# Mutating a minibinder against Cas2

A phenylalanine sits on a loop of the bacterial CRISPR-associated endoribonuclease Cas2, offering its aromatic ring to a binding partner. The same site includes a loop with two valines and a helix bearing arginines. Facing it is a helical minibinder of 94 residues.

The Cas2 target: MQYSGYRLLWLQVLFDLPVVNKEQRKRASDFRNNLLDLGFSMAQFSVYMRHCKGREEAETFIKKIEKYMPDQGTVHMLVITDKQYESIKTFYCGTKSRLKSPDQLLLF

The starting binder: SRRAEFLRQVGGLVEEALSIARNDVALSDAGRREMMRLIREAQRLAENGEVASPVVARHSREMVAAKERLNVPTDVANELQDLVQATFELGRAQ

Folding the sequences together gives this model.
């Protein structure tokens, strides 16, 4: 059992930024590059996550991201525990590959 | 006409995306081909008005799956996805 003040957390950033013109796409790219520079990794398009060593570190990165906040679009930030992160259900629901998984190539 | 302008705008976005995919030196041949296929599919969907949320979400998941399976660099995948998203947004405005 861990004591308070030292719990592994994940900071999740979700965004929806305008991208119709080149300047908008550049701003979206700059925002993503800033997240990568801060140690985030892309979980899905527009969904970035960083492992944090406790709430103080998560708040530090939240403040850093606020400095680079885009002036258009929406940004959500969520802090979750390592346990919540491990309980994320992930589904690969696409079937547009010409080939299915190897066990499906035989039309089971 | 409004339709002609729409097709011109979509064509411009798609041409930009195809140019990126065709010319990026970090893409494998398989990655390049699959990204170009997905870009052309997005064009077809947008031009045909097939841009309801489930259709767009399915296409986005295919882009993610292709990126992961074919090791498309993150910055390239994001740039292509932005152009695809813009294409779908134009399609919905029709």
């Amino acid at each position: 059992m861990q004591y308070s003040g030292y719990r592994l957390l994940w900071l999740q950033v979700l965004f929806d930024l305008p991208v119709v013109n080149k300047e908008q796409r550049k701003r979206a790219s700059d925002f993503r590059n800033n997240l990568l520079d801060l140690g985030f990794s892309m979980a899905q398009f527009s969904v970035y996550m960083r492992h944090c060593k406790g709430r103080e570190e998560a708040e530090t990165f939240i403040k850093k991201i606020e400095k680079y906040m885009p002036d258009q679009g929406t940004v959500h930030m969520l802090v979750i525990t390592d346990k919540q992160y491990e309980s994320i259900k992930t589904f690969y629901c696409g079937t547009k590959s010409r080939l299915k998984s190897p066990d499906q190539l035989l039309l089971f | 006409s409004r339709r002609a302008e729409f097709l011109r705008q979509v064509g411009g976005l798609v041409e930009e995306a195809l140019s990126i995919a065709r010319n990026d030196v970090a893409l494998s041949d398989a990655g390049r081909r699959e990204m170009m296929r997905l870009i052309r599919e997005a064009q077809r969907l947008a031009e045909n008005g097939e841009v309801a949320s489930p259709v767009v979400a399915r296409h986005s998941r295919e882009m993610v799956a292709a990126k992961e399976r074919l090791n498309v660099p993150t910055d390239v995948a994001n740039e292509l996805q932005d152009l695809v998203q813009a294409t779908f947004e134009l399609g919905r405005a029709q």

At the start, binder helices 3 and 4 surround the target's F45, while binder E16 and D82 form salt bridges with target R25 and R32, respectively. Each round mutates the reference, meaning the best binder so far. All structures, and all verdicts on whether binding rises, falls or holds, come from computation rather than measurement.

## What do R58K and E62Q do?

Computed binding goes down. On binder helix 3, R58 only grazes target T95, and E62 has no steady partner. The variant cannot be placed on Cas2 with confidence, so contacts do not explain the loss.

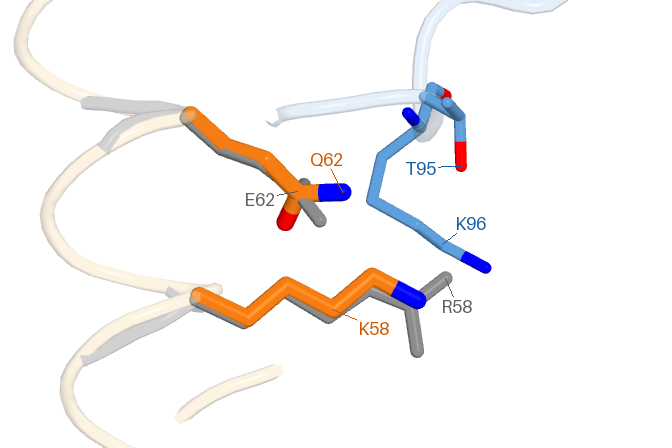
R58K and E62Q, overlaid on the earlier pose near target T95 and K96, with old side chains gray, new ones orange and target residues blue. Only one of the repeated predictions is pictured each time, with dashes for its possible hydrogen bonds; only those that persist from model to model count as bonds in the text.

## How do L13F and K67R fare?

The pair is predicted to be deleterious. Binder L13, on helix 1, brushes target V20 and R25, while K67, on helix 3, rests against target M42. Both replacements are bulkier, but without a reliable pose, crowding is only a guess.

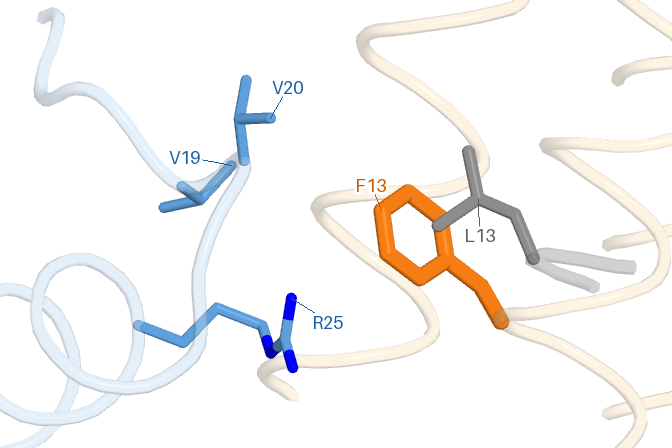
L13F beside target V19, V20 and R25.

## What happens with Q81H?

Computed binding goes up sharply, and this variant becomes the reference. On binder helix 4, histidine lies against target F45 just as glutamine does, while binder Q85 loses touch with target V19. A flat imidazole ring plausibly fits the phenyl ring better than a flexible amide side chain.

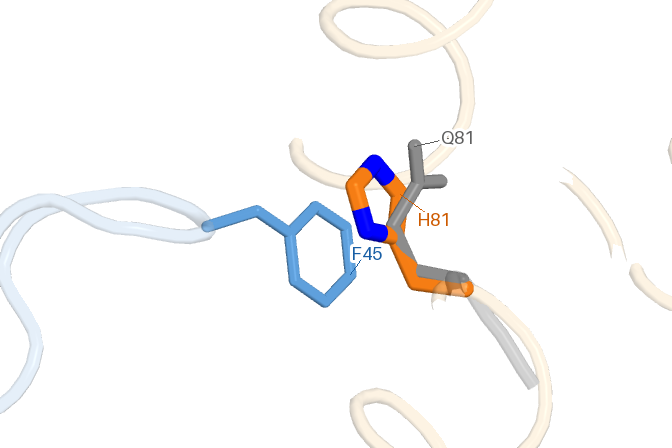
Q81H next to target F45.

## What comes of A86G and E89Q?

They bring a large predicted gain, and both are carried forward. Binder E89, on helix 4, touches target V20 but sits near the like charge of target D16. The neutral glutamine instead hydrogen bonds to the backbone of target L17 and V19 and leans on P18.

Glycine at binder position 86 only skims target V19 and V20, where alanine makes firm contact, and binder K67 slips off target M42. Relief from repulsion and room for the loop probably help, though the two mutations are not tested separately.

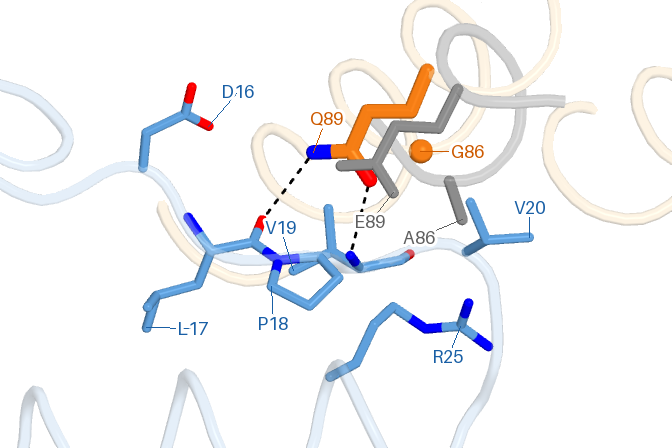
E89Q and A86G along target residues D16 to V20, with R25.

## Do R61A and V64L change anything?

They are predicted to stabilize the complex, and both join the reference. On binder helix 3, position 61 by now has no steady partner as either arginine or alanine. Leucine at 64 keeps valine's contacts with target Q44 and F45 and may fill that space more fully, although its own share is unknown.

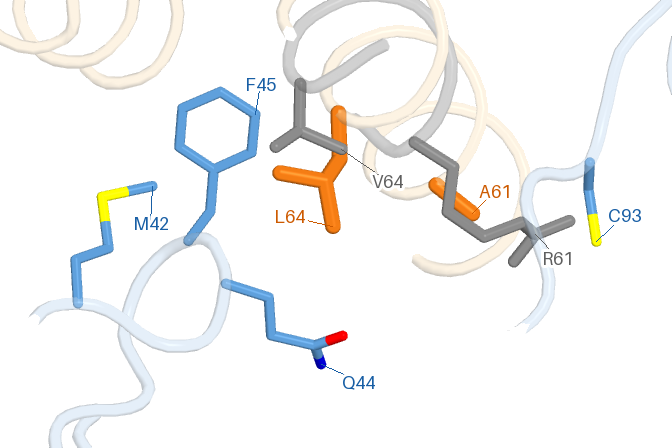
V64L and R61A with target M42, Q44, F45 and C93.

## What does the charge reversal E62R do?

It is predicted to be neutral, so the reference stays. Glutamate at this helix 3 position makes no lasting contact, and arginine just reaches target C93 and T95. The position seems too peripheral for its charge to matter much.

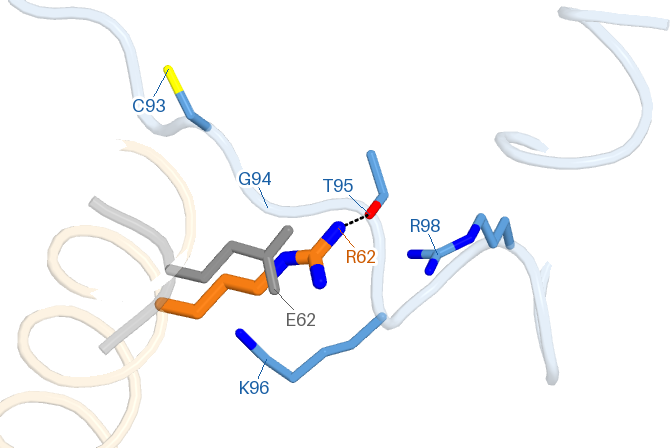
E62R near target C93, T95, K96 and R98.

## How do M63F and D82L work out?

The result is a predicted loss. Binder position 63 meets target F45 with either side chain, and binder N78 gains contact with that ring. Leucine at 82 still touches target R25 but gives up V19 and the salt bridge to R32. Losing that charge pair is a likely cause, though M63F may contribute.

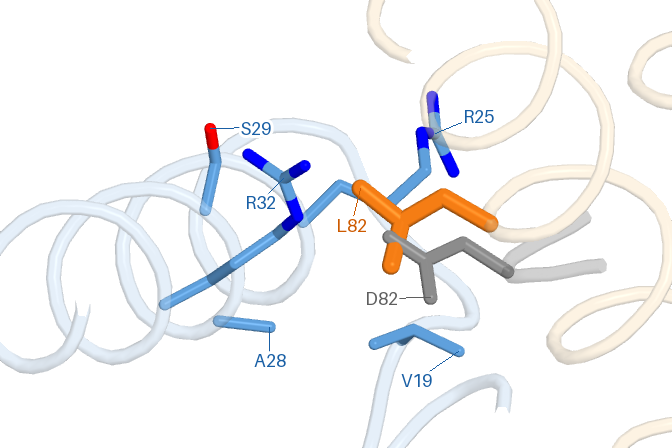
D82L among target V19, R25 and R32.

## What about D82I with Q89Y?

Computed binding falls steeply. The binder's isoleucine keeps aspartate's neighbors and adds target A28 and S29, but cannot form a salt bridge with R32. Tyrosine at 89 touches target V20 in place of glutamine's backbone hydrogen bonds. Binder E16 and L83 also let go of target R25, and binder L90 of target V20. Added nonpolar contact appears to be poor compensation for matched polar partners.

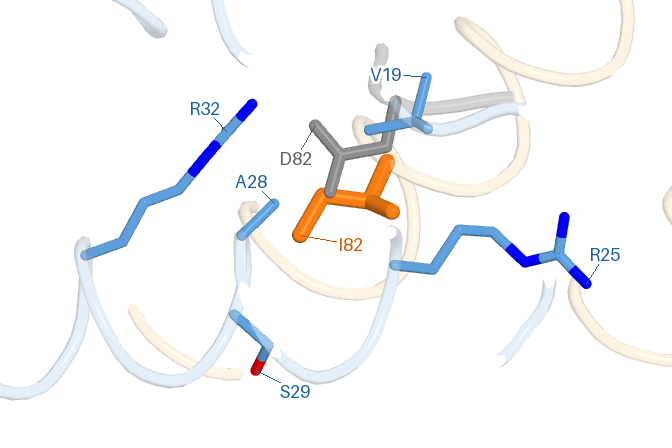
D82I facing target V19, R25, A28, S29 and R32.

## Does A61S matter?

Computed binding holds about level, and alanine stays. Serine adds a faint touch on target C93 where alanine has no steady contact, which suggests that this spot on binder helix 3 contributes little.

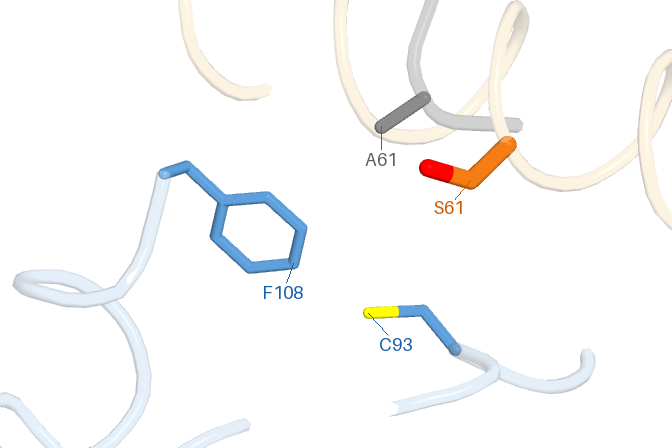
A61S with target C93 and F108.

## What is the effect of N78D?

It is predicted to destabilize the complex. Binder N78, on helix 4, lies against target R32, and aspartate keeps that contact while adding a salt bridge. The contacts therefore do not explain the result. One possibility is that stripping water from a second carboxylate near binder D82 costs more than the bridge returns.

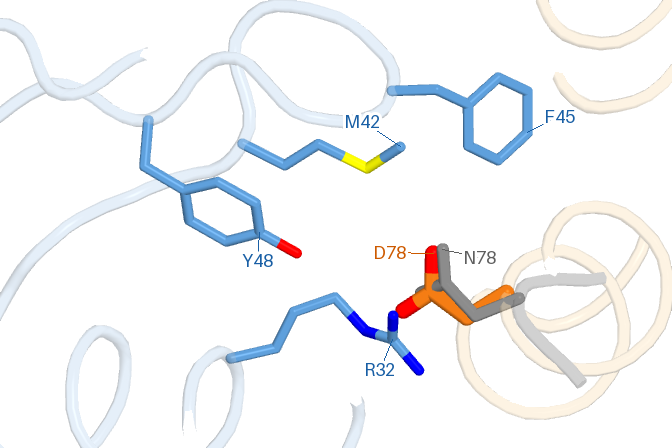
N78D beside target R32, M42, F45 and Y48.

## Where does G86L lead?

It leads to a large predicted loss. Leucine presses on target V20, which glycine only skims, and the binder shifts. Binder Q89 loses its contact with target P18 and its hydrogen bond to the L17 backbone, and binder D82 parts from target R25. New contacts with target M42 and Y48 do not make up for it. The bulky side chain seems to wedge helix 4 away from the loop.

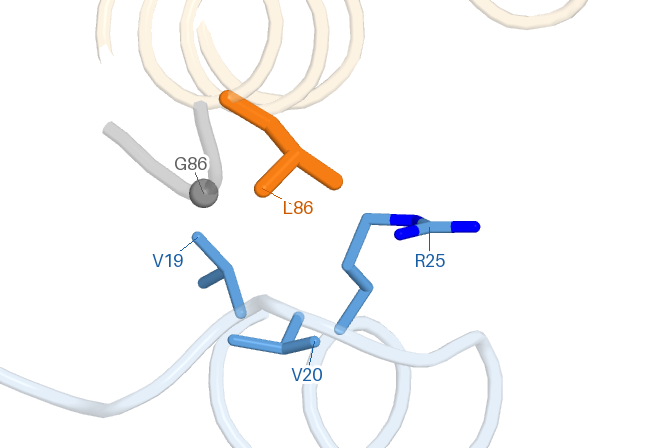
G86L next to target V19, V20 and R25.

## How does T74F compare?

The mutation is predicted to be neutral and is not kept. Threonine on binder helix 4 hardly reaches target M42, whereas phenylalanine settles against target L36, M42 and Y48. Binder K67 and N78 gain contacts too, but binder M63 leaves target F45, so the changes may cancel.

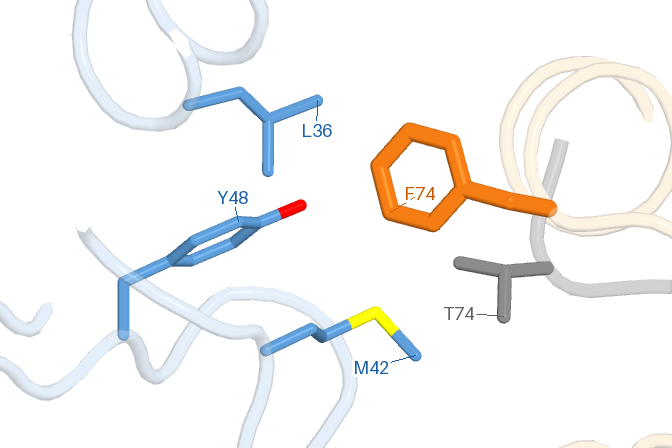
T74F with target L36, M42 and Y48.

## What follows from N78W and D82W?

Computed binding drops far below the reference. Binder W78 spreads from target R32 to A28, S29 and F45, hydrogen bonding to Y48 and the F45 backbone. Binder W82 meets target F15, V19 and S46 but abandons aspartate's hold on R25 and R32. Although binder D75 now pairs with target R32, the two large rings probably fit this surface less well than the small polar residues they replace.

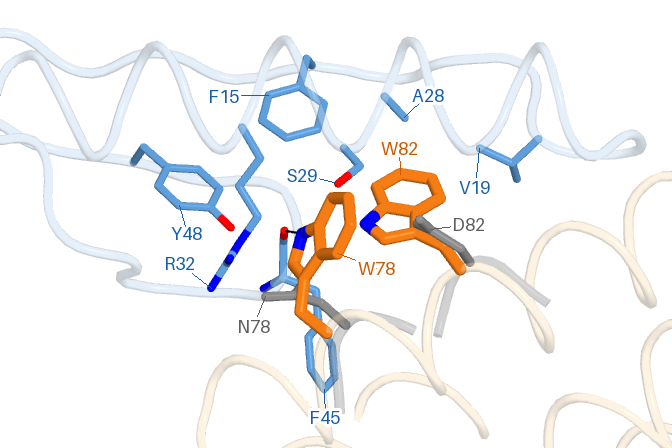
N78W and D82W amid target F15, V19, R32, F45 and Y48.

## How do K67I and Q89M turn out?

Together they are predicted to be strongly deleterious. Isoleucine at binder position 67 firms up lysine's light contact with target F45, while binder A77 loses that ring. Methionine at 89 lies along target P18, V19 and V20 but lacks the amide that bonds to the loop's backbone. As with tyrosine, those missing hydrogen bonds are a plausible cause, though neither replacement is tested alone.

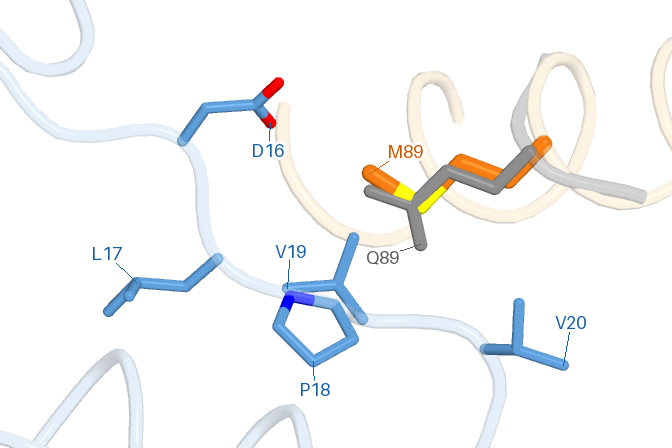
Q89M along target residues D16 to V20.

## What does N78Y bring?

It brings a predicted loss. The binder's tyrosine keeps the contact with target R32, adds M42, F45 and Y48, and hydrogen bonds to Y48. These contacts offer no clear reason for the decline. Taken with aspartate and tryptophan, the result suggests that position 78 prefers a side chain both small and uncharged.

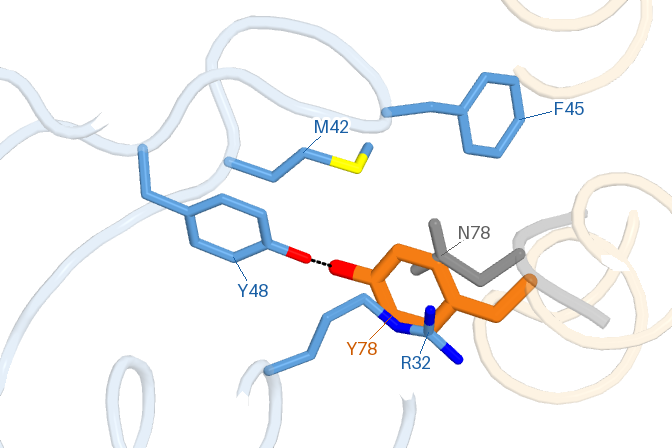
N78Y among target R32, M42, F45 and Y48.

## What if L13F is paired with T74L?

Computed binding goes down. Light contacts become firmer ones, with binder F13 against target V20 and binder L74 against target L36 and M42, so the contacts leave the loss unexplained. Both variants containing L13F fare worse, which casts suspicion on it without isolating it.

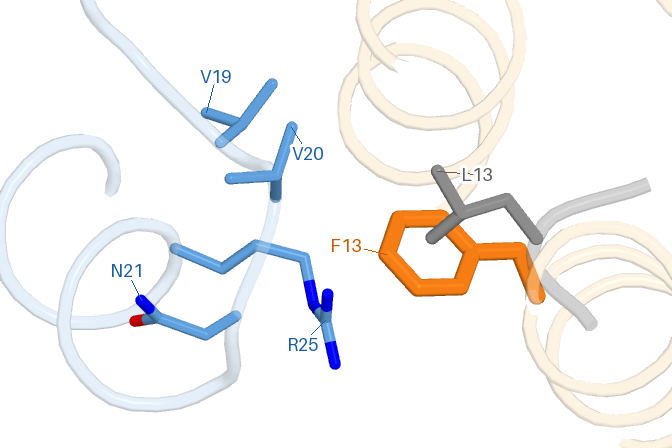
L13F near target V19, V20, N21 and R25.

## Does E16L make a difference?

Predicted binding is essentially unchanged, and the reference stands. Leucine on binder helix 1 gives up the salt bridge with target R25 and only brushes that arginine. The bridge may be worth little because water competes for both charges.

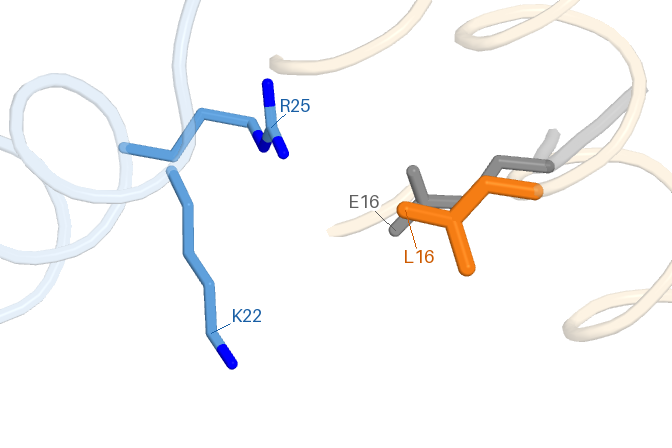
E16L beside target K22 and R25.

## The design with R61A, V64L, Q81H, A86G and E89Q

The best design overall is the reference set in round five. Its computed binding is far above that of the start, and its interface is predicted with confidence.

Its sequence: SRRAEFLRQVGGLVEEALSIARNDVALSDAGRREMMRLIREAQRLAENGEVASPVVARHSAEMLAAKERLNVPTDVANELHDLVQGTFQLGRAQ

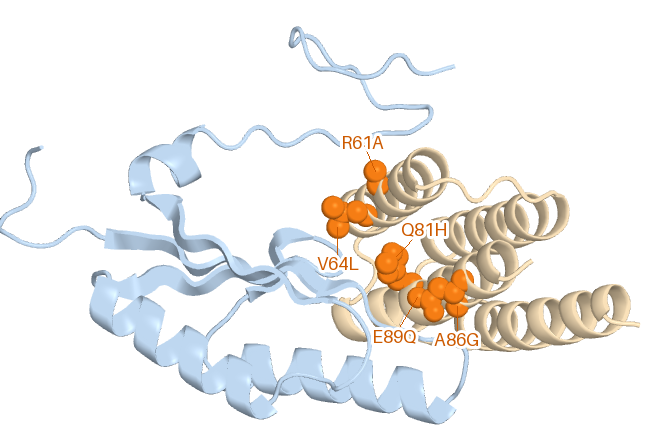
The whole final complex, with Cas2 pale blue, the binder pale orange and side chains that differ from the start as orange spheres.

## What Cas2 wants from a binder

The predictions favor enclosing target F45 with a histidine ring at binder position 81 and nonpolar side chains at M63, L64 and A77. Of these, H81 has the clearest support, because its large predicted gain comes from a single mutation.

Along the target loop from L17 to V20, they favor a neutral amide at binder position 89 that can hydrogen bond to the backbone, together with glycine at 86 to leave room. Binder L90 covers target V20. Facing target R25 and R32, the preferred arrangement is an aspartate at binder position 82, flanked by L83 and the small, neutral N78. Binder positions 16, 61, 62 and 74 each tolerate the single substitution tried.

The predictions argue against bulk at binder position 86, an acid close to target D16, an acid or aromatic ring at 78, and hydrophobic replacements for D82 or Q89. On this surface, a side chain that touches more of Cas2 often brings no predicted gain, and matching the local size and polarity appears to count for more.